The target is a C-type lectin domain-containing protein from Bruchini, the seed beetles, or possibly one domain of it.

Target sequence: MLVYILIFTFILGGRGAPTFSKDGNYGPMVPLVVNGSNMYYFGLIHTGTAVQAEAFCRKHNMDLISIETPEEHAFIEESLLNYMDLNDRHDTCVWTSGRRYDGGNKWIWGATGNPIHYTNWRAGQPDNQQKVENCLELTHLVDSGQIKWSDVPCDYKARYFICEYNNNTLDF

The starting design is a 68-residue minibinder with three helices: MTKKEKFIKDFQYLAKLIEDMAYIAYLGEDSEENEKEFKRLHKEFLDYIEENEVSEQTLDFLAAPFNQ

Computed backbone of the complex, before any changes:
């Protein structure tokens, strides 16, 4: 931990060390990769709700991830499976910007306002268990090794989240 | 190579090194092997920046998760 902080302070030219809070705040994110126009940042060490993850991404001028194509899903799935030991963890929830619209069966990406057309729901999902499941998570399925989508209560505490940043407007 | 293509190339290369270093620092075991590997990755990170003249813009985006 200390070596990590010292090295990133030095490497990044004094841009600051990460700061941790243990009261459900998120720790440092790490860059995941660039895919086309999007850069993705993975929340490595944290515990929080979907709203807390959303606020954290927005604090950094980013949004929680929206997965609009099967190609994007495959890219994210490959990245997650390569970097995380998901097989031995009890909390496999990865927050996204997906939100249930009007309490029904329609979903939007909260970050963009777009209706969700491409889906990759886990079998039997969304099930709106107890009618309080309004947030979309990525779930690692131990049996198949796949990442699939589930609906869950937005006040669940998840260990992981992904922020994205669209670089189409950058001047290079 | 365009400036955008270079930005993407440099970001992807350095991001992988940061992810590997962060894994060792936060999730890896304390061991001589991991300490040696972290130092190797750190040197590779610094060498790449210098040898490829990585831009301040690229470094700013790599650092974004670590700012406040």
């Amino acid at each position: 931990m200390l070596v990590y902080i010292l090295i990133f302070t030095f490497i990044l030219g004094g841009r600051g060390a990460p700061t941790f809070s243990k009261d459900g705040n998120y720790g440092p994110m790490v860059p995941l990769v660039v895919n086309g126009s999007n850069m993705y940042y993975f929340g490595l060490i944290h515990t929080g709700t979907a709203v807390q993850a959303e606020a954290f991404c927005r604090k950094h001028n980013m949004d929680l991830i929206s997965i609009e194509t099967p190609e994007e899903h495959a890219f994210i799935e490959e990245s997650l499976l390569n970097y995380m030991d998901l097989n031995d963890r009890h909390d496999t929830c990865v927050w996204t910007s997906g939100r249930r619209y009007d309490g029904g069966n329609k979903w939007i990406w909260g970050a963009t306002g777009n209706p969700i057309h491409y889906t990759n729901w886990r079998a039997g999902q969304p099930d709106n268990q107890q009618k309080v499941e309004n947030c979309l998570e990525l779930t690692h399925l131990v049996d198949s090794g796949q990442i699939k989508w589930s609906d869950v209560p937005c006040d669940y505490k998840a260990r992981y989240f992904i922020c994205e940043y669209n670089n189409n407007t950058l001047d290079f | 190579m365009t400036k955008k293509e270079k930005f993407i190339k440099d970001f992807q290369y350095l991001a992988k090194l940061i992810e590997d270093m962060a894994y060792i620092a936060y999730l890896g075991e304390d061991s001589e092997e991991n300490e040696k590997e972290f130092k190797r990755l750190h040197k590779e990170f610094l060498d790449y920046i210098e040898e490829n003249e990585v831009s301040e813009q690229t470094l700013d985006f790599l650092a974004a998760p670590f700012n406040q």

The site considered here spans the target's N-terminal helix and the loop after it, several strands, and a helical stretch around Tyr83. Nothing here comes from a binding measurement; every structure and outcome is predicted. Each design applies its mutations to the running best binder, initially the starting design.

## Design 1

How would binding shift if the binder took on A64D and F66E?

Prediction: It would likely weaken. Two nonpolar residues in the binder's C-terminal loop become acidic. Neither version has a reliable placement on the target, so contacts cannot explain the loss, and neither mutation can be blamed alone.

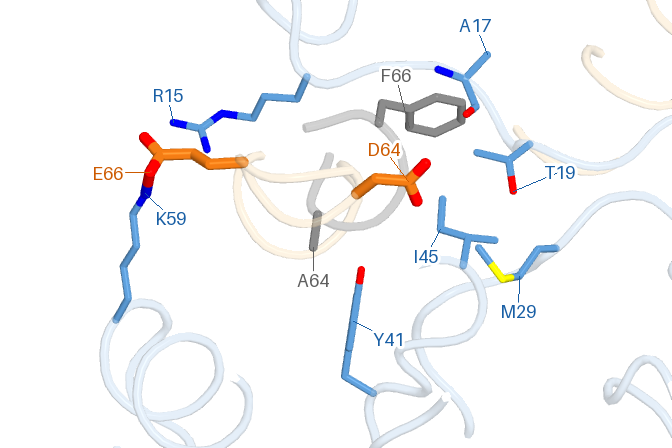
A64D and F66E near target Arg15, Met29 and Tyr41, with the old binder laid onto the new pose, old side chains gray, new ones orange and target residues blue. These views use one predicted model apiece and draw its polar contacts as dashes; the description keeps to bonds found in a majority of the models.

## Design 2

In which direction does Y23K shift affinity?

Prediction: Downward; affinity likely drops. A flexible, positively charged side chain replaces an aromatic ring in binder helix 1. The binding geometry is uncertain before and after, leaving the cause open.

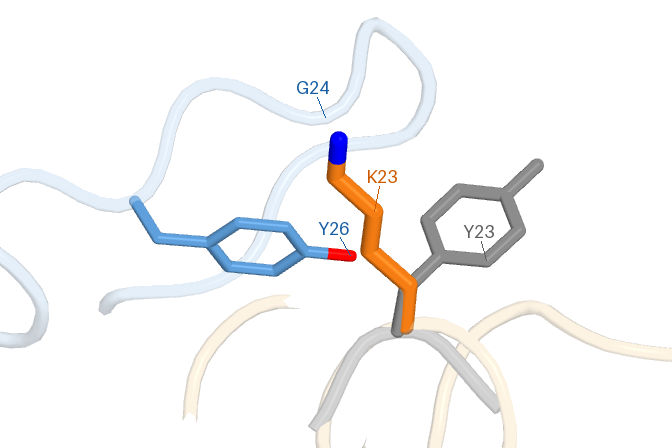
Y23K with target Gly24 and Tyr26, the old binder overlaid on the new pose.

## Design 3

Could H42L boost binding?

Prediction: No, it likely reduces binding. Leucine makes this position in binder helix 2 more hydrophobic and removes its side-chain hydrogen bonding groups. Without a dependable pose, neither change can be tied to the result.

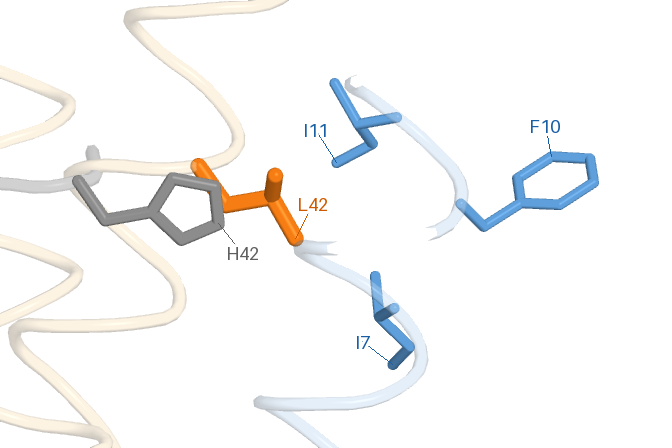
H42L with target Ile7, Phe10 and Ile11.

## Design 4

Are Q57V and D60W together positive, negative or null for affinity?

Prediction: Negative, most likely. Binder helix 3 trades an amide and an acid for two hydrophobic side chains. The added nonpolar surface brings no well-defined interface, and the two effects cannot be separated.

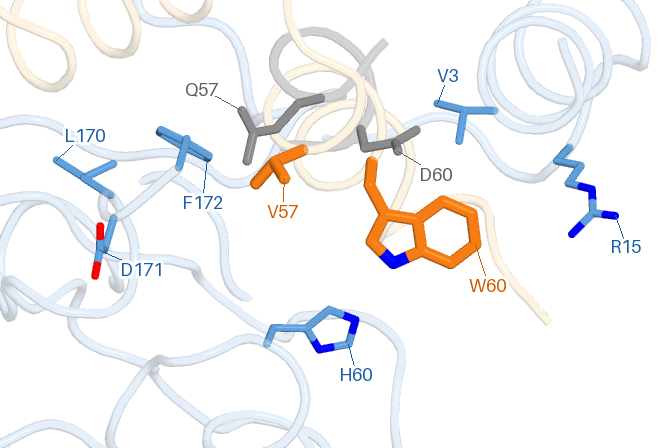
Q57V and D60W with target Val3, Arg15 and Phe172.

## Design 5

Would F66W be a step backward?

Prediction: No, more like standing still. The binder's loop residue Phe66 has no trustworthy contacts, whereas Trp66 rests against target Pro28 and Met29 and hydrogen bonds to the Met29 backbone. A larger aromatic ring seems tolerated but brings no predicted gain, so Phe66 stays.

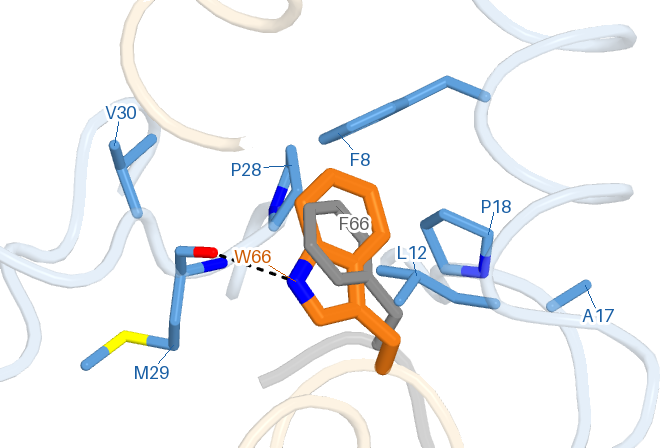
F66W with target Pro28, Met29 and Val30.

## Design 6

What would A15M do to binding?

Prediction: It would likely weaken. Methionine adds bulk to binder helix 1. Crowding is conceivable, but neither version docks clearly enough to show it.

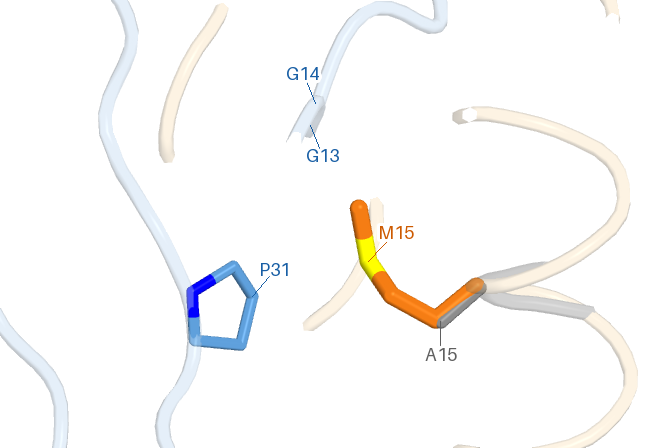
A15M with target Gly13, Gly14 and Pro31, the old binder overlaid on the new pose.

## Design 7

Which way do E56M and F66M move affinity?

Prediction: Downward; affinity likely falls. The binder loses a negative charge in helix 3 and an aromatic ring in its terminal loop. Its placement remains uncertain, so no contact points to either mutation as the cause.

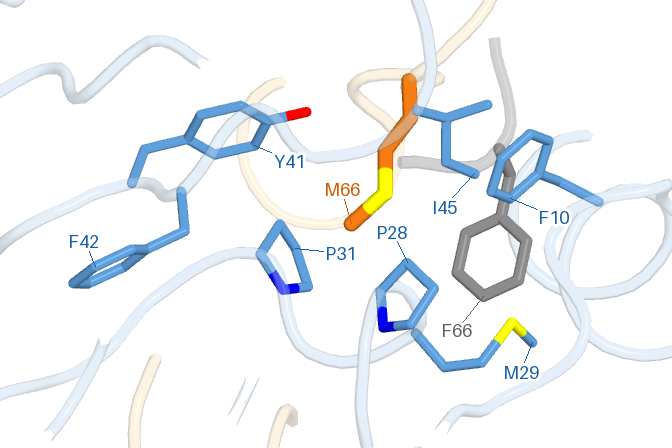
F66M with target Pro28, Met29 and Tyr41, the old binder overlaid on the new pose.

## Design 8

Could N67Q tighten the binder's hold?

Prediction: No, it likely loosens it. Glutamine keeps the amide of this binder loop residue and extends it by one carbon. No reliable contacts account for the cost of this conservative change.

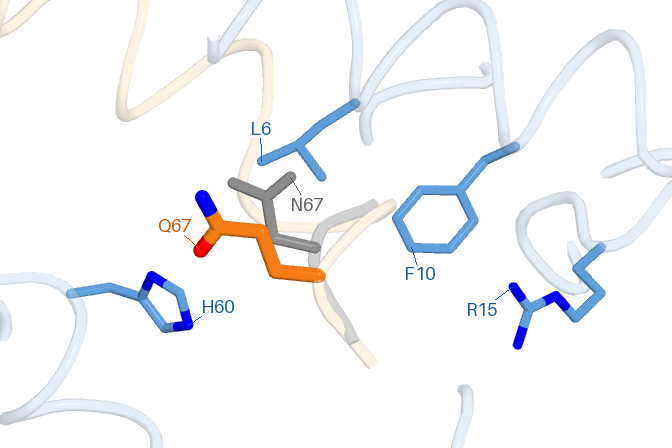
N67Q with target Phe10, Arg15 and His60.

## Design 9

Does Y26L rate as positive, negative or null for affinity?

Prediction: Negative, most likely. Leucine lacks the broad ring and hydroxyl that tyrosine presents from binder helix 1, though neither pose is firm enough to show which matters. The starting design remains the running best.

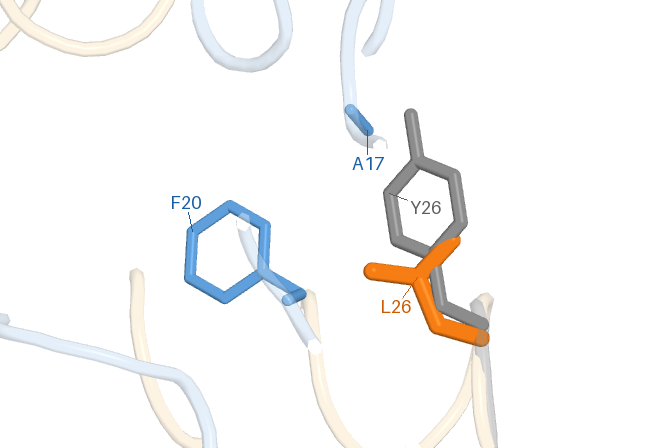
Y26L with target Ala17 and Phe20, the old binder overlaid on the new pose.

## Design 10

Would Q12N set the binder back?

Prediction: No, it is likely a step forward. With Gln12 in helix 1, the binder has no settled position. Asn12 lies against target Val33 and hydrogen bonds to the backbone of target Val34. The shorter side chain may hold its amide at a suitable distance from this strand, with less flexibility to lose on binding. Q12N enters the running best.

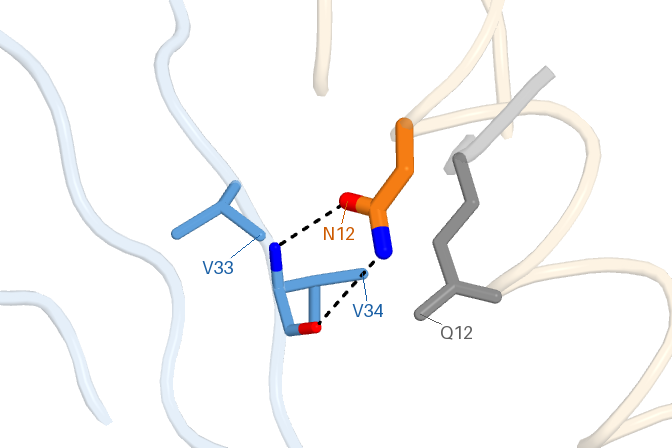
Q12N with target Val33 and Val34.

## Design 11

How would binding respond to F61I?

Prediction: It would likely weaken. Phe61, in binder helix 3, presses against target Met39, while its backbone hydrogen bonds to target Tyr41. With Ile61, the binder can no longer be placed reliably. The smaller, branched side chain may fail to support this segment as the ring does, and Phe61 stays.

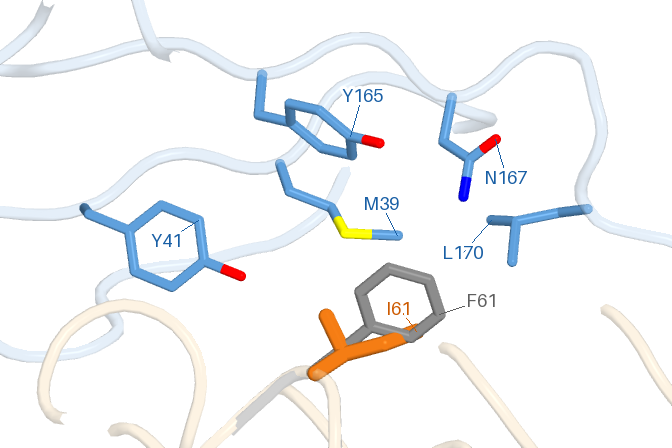
F61I with target Met39, Tyr41 and Tyr165, the variant overlaid on the earlier design's pose.

## Design 12

In which direction do E19F and A64L shift affinity?

Prediction: Upward; affinity likely rises by a large margin. In binder helix 1, Glu19 only grazes target Val30 and Leu32, whereas Phe19 nestles among Val30, Phe42, Leu44 and Tyr83. In the binder's loop, Ala64 scarcely reaches target Tyr41, whereas Leu64 meets Tyr41, Met62 and Tyr165. Binder Phe61 also gains contact with target Tyr165, and binder Phe66 with target Val30.

Both mutations plausibly bury hydrophobic surface that was poorly covered, but this design cannot divide the credit. Both are carried forward.

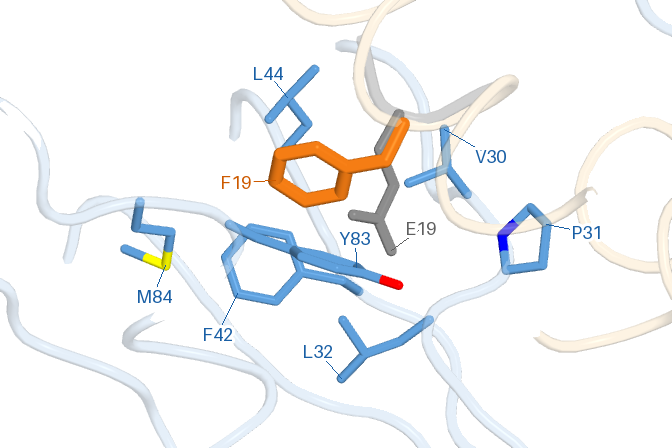
E19F with target Val30, Phe42, Leu44 and Tyr83.

## Design 13

Could D60E boost binding?

Prediction: No, binding likely stays level. Either acid, projecting from binder helix 3, only brushes target Val3. The charge is unchanged and the extra length finds no new partner, which may explain the indifference. The running best keeps Asp60.

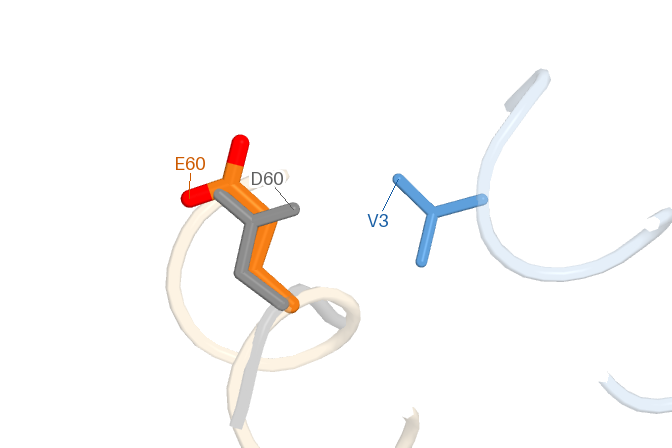
D60E with target Val3.

## Design 14

On the current running best, is Y23K positive, negative or null for affinity?

Prediction: Positive, most likely. Tyr23, in binder helix 1, makes only glancing contact with target Leu44, while Lys23 hydrogen bonds to the backbone of target Tyr83. Binder Phe19, Tyr26 and Leu59 gain contacts with target Leu32, Ile5 and Arg15, respectively, although binder Phe66 leaves target Pro31.

The same mutation lowers predicted affinity in design 2, so lysine probably helps only once the surrounding interface positions its amine near a backbone carbonyl. Y23K joins the running best.

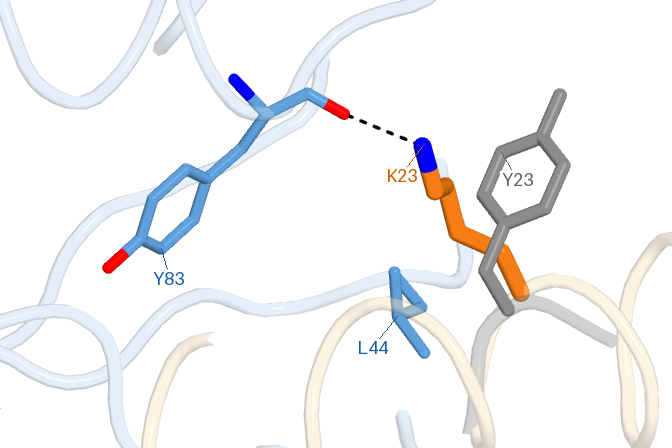
Y23K with target Leu44 and Tyr83.

## Design 15

Would F66E be a step backward?

Prediction: Yes, binding likely worsens. The binder's loop residue Phe66 sits against target Phe8, Leu12, Gly16, Ala17 and Pro18. Glu66 instead hydrogen bonds to target His60. Binder Pro65 picks up target Met62, but binder Leu64 loses Tyr41, Met62 and Tyr165. A carboxylate apparently suits the nonpolar patch poorly, and the disturbance spreads along the loop. Phe66 is retained.

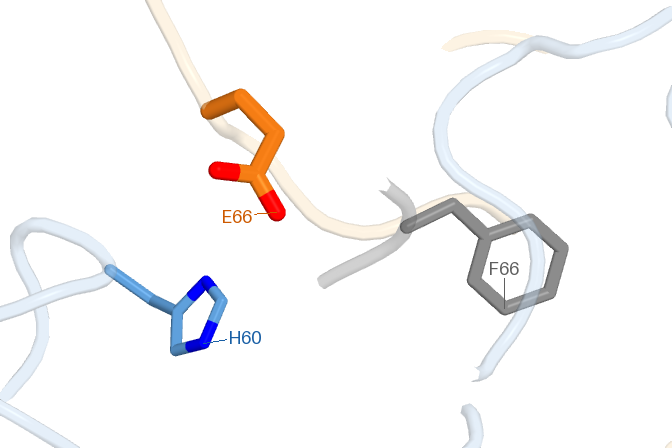
F66E with target His60, the old binder overlaid on the new pose.

## Design 16

How would binding shift with D30W?

Prediction: It would likely weaken. Asp30, in the loop after binder helix 1, lightly touches target Tyr4. Trp30 lies against target Arg15, and the binder moves. Binder Ile18 and Ala25 now meet target Ile7 and Ile11, and binder Tyr26 hydrogen bonds to the backbone of target Phe10.

Meanwhile, binder Met21, Ala22 and Ala25 lose target Ile11, Phe8 and Tyr4, respectively. The new alignment along the target's helix seems a poorer fit, and Asp30 stays.

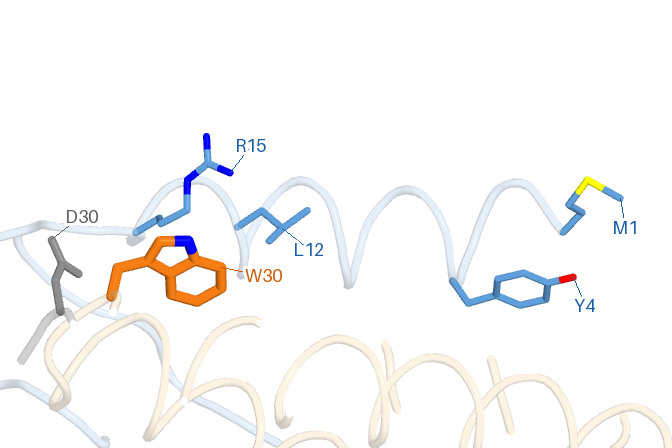
D30W with target Tyr4, Leu12 and Arg15.

## Design 17

Which way does F19E move affinity?

Prediction: Downward; affinity likely drops steeply. In binder helix 1, Glu19 still touches target Leu32 and Tyr83 but gives up the ring's contacts with Val30, Phe42 and Leu44. A new contact between binder Leu27 and target Ile45 does not compensate.

Because Leu64 remains, this reversal isolates position 19 as a major contributor to predicted binding. Glutamate probably both underfills the hydrophobic patch and pays to shed water there. Phe19 is kept.

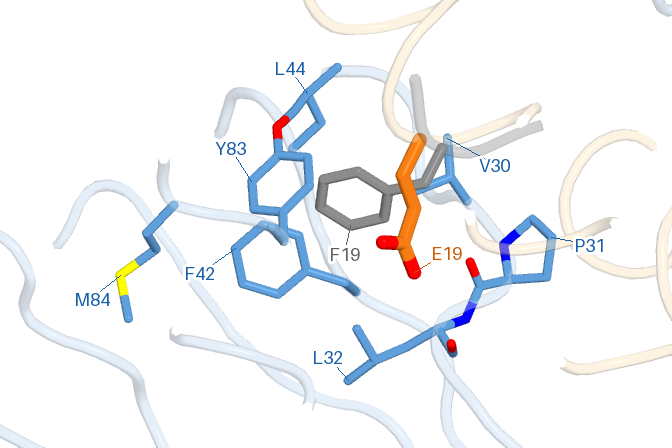
F19E with target Val30, Leu32, Phe42, Leu44 and Tyr83.

## Design 18

Could N12Y strengthen binding?

Prediction: No, it likely reduces binding. In binder helix 1, Asn12 touches target Val33 and bonds to the Val34 backbone; Tyr12 instead hydrogen bonds to target Asn82, and the pose changes. Binder Phe38, Phe45 and Leu59 gain target Leu12, Phe8 and Tyr4, respectively, while binder Met21, Ala22 and Ala25 lose the same partners as in design 16. Tyrosine may be too large to reproduce the close fit against the strand, and Asn12 stays.

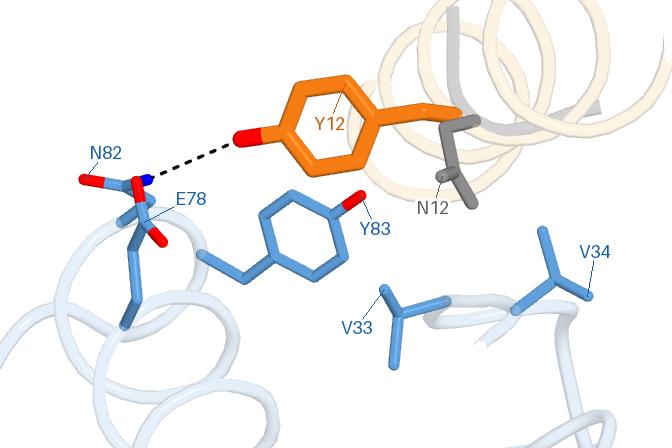
N12Y with target Val33, Val34 and Asn82.

## What the predictions favor

The overall best is design 14, which carries Q12N, E19F, Y23K and A64L. It is predicted to bind far better than the start, with a confidently modelled interface.

Final sequence: MTKKEKFIKDFNYLAKLIFDMAKIAYLGEDSEENEKEFKRLHKEFLDYIEENEVSEQTLDFLALPFNQ

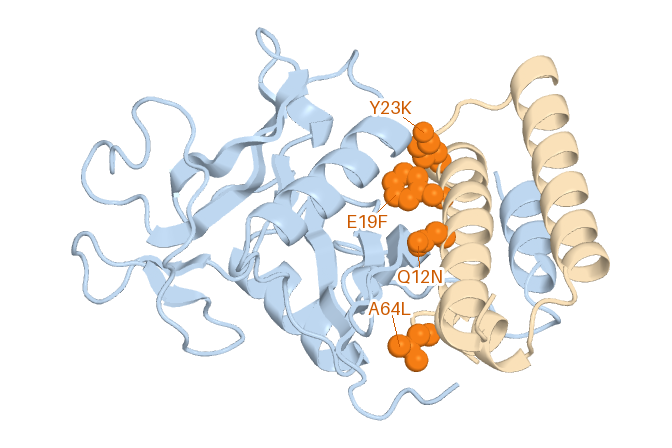
The whole final complex, with the target pale blue, the binder pale orange and side chains that differ from the start as orange spheres.

The predictions favor broad hydrophobic coverage, supplied mainly by binder helix 1 and the C-terminal segment. The clearest preference is for phenylalanine over glutamate at binder position 19, facing target Val30, Leu32, Phe42, Leu44 and Tyr83. Aromatic rings are also favored at binder position 61, against target Met39, Tyr165 and Leu170, and at position 66, against target Phe8, Leu12 and the following loop. Binder Leu64 covers target Tyr41, Met62 and Tyr165, though its contribution is never isolated. Binder Tyr26 lies among nonpolar target residues including Ile5, Phe8 and Phe20.

Polar side chains are favored where they reach the target's backbone: a compact asparagine at binder position 12 for target Val34 and, once the surrounding interface is established, lysine at position 23 for target Tyr83. Binder Glu56 and Asp60 add salt bridges to target Arg15 in the final model.

The predictions disfavor acids at binder positions 19 and 66, isoleucine in place of the ring at 61, and bulky aromatics at 12 or 30, which gain new contacts but displace binder helix 1 from its partners on the target's N-terminal helix.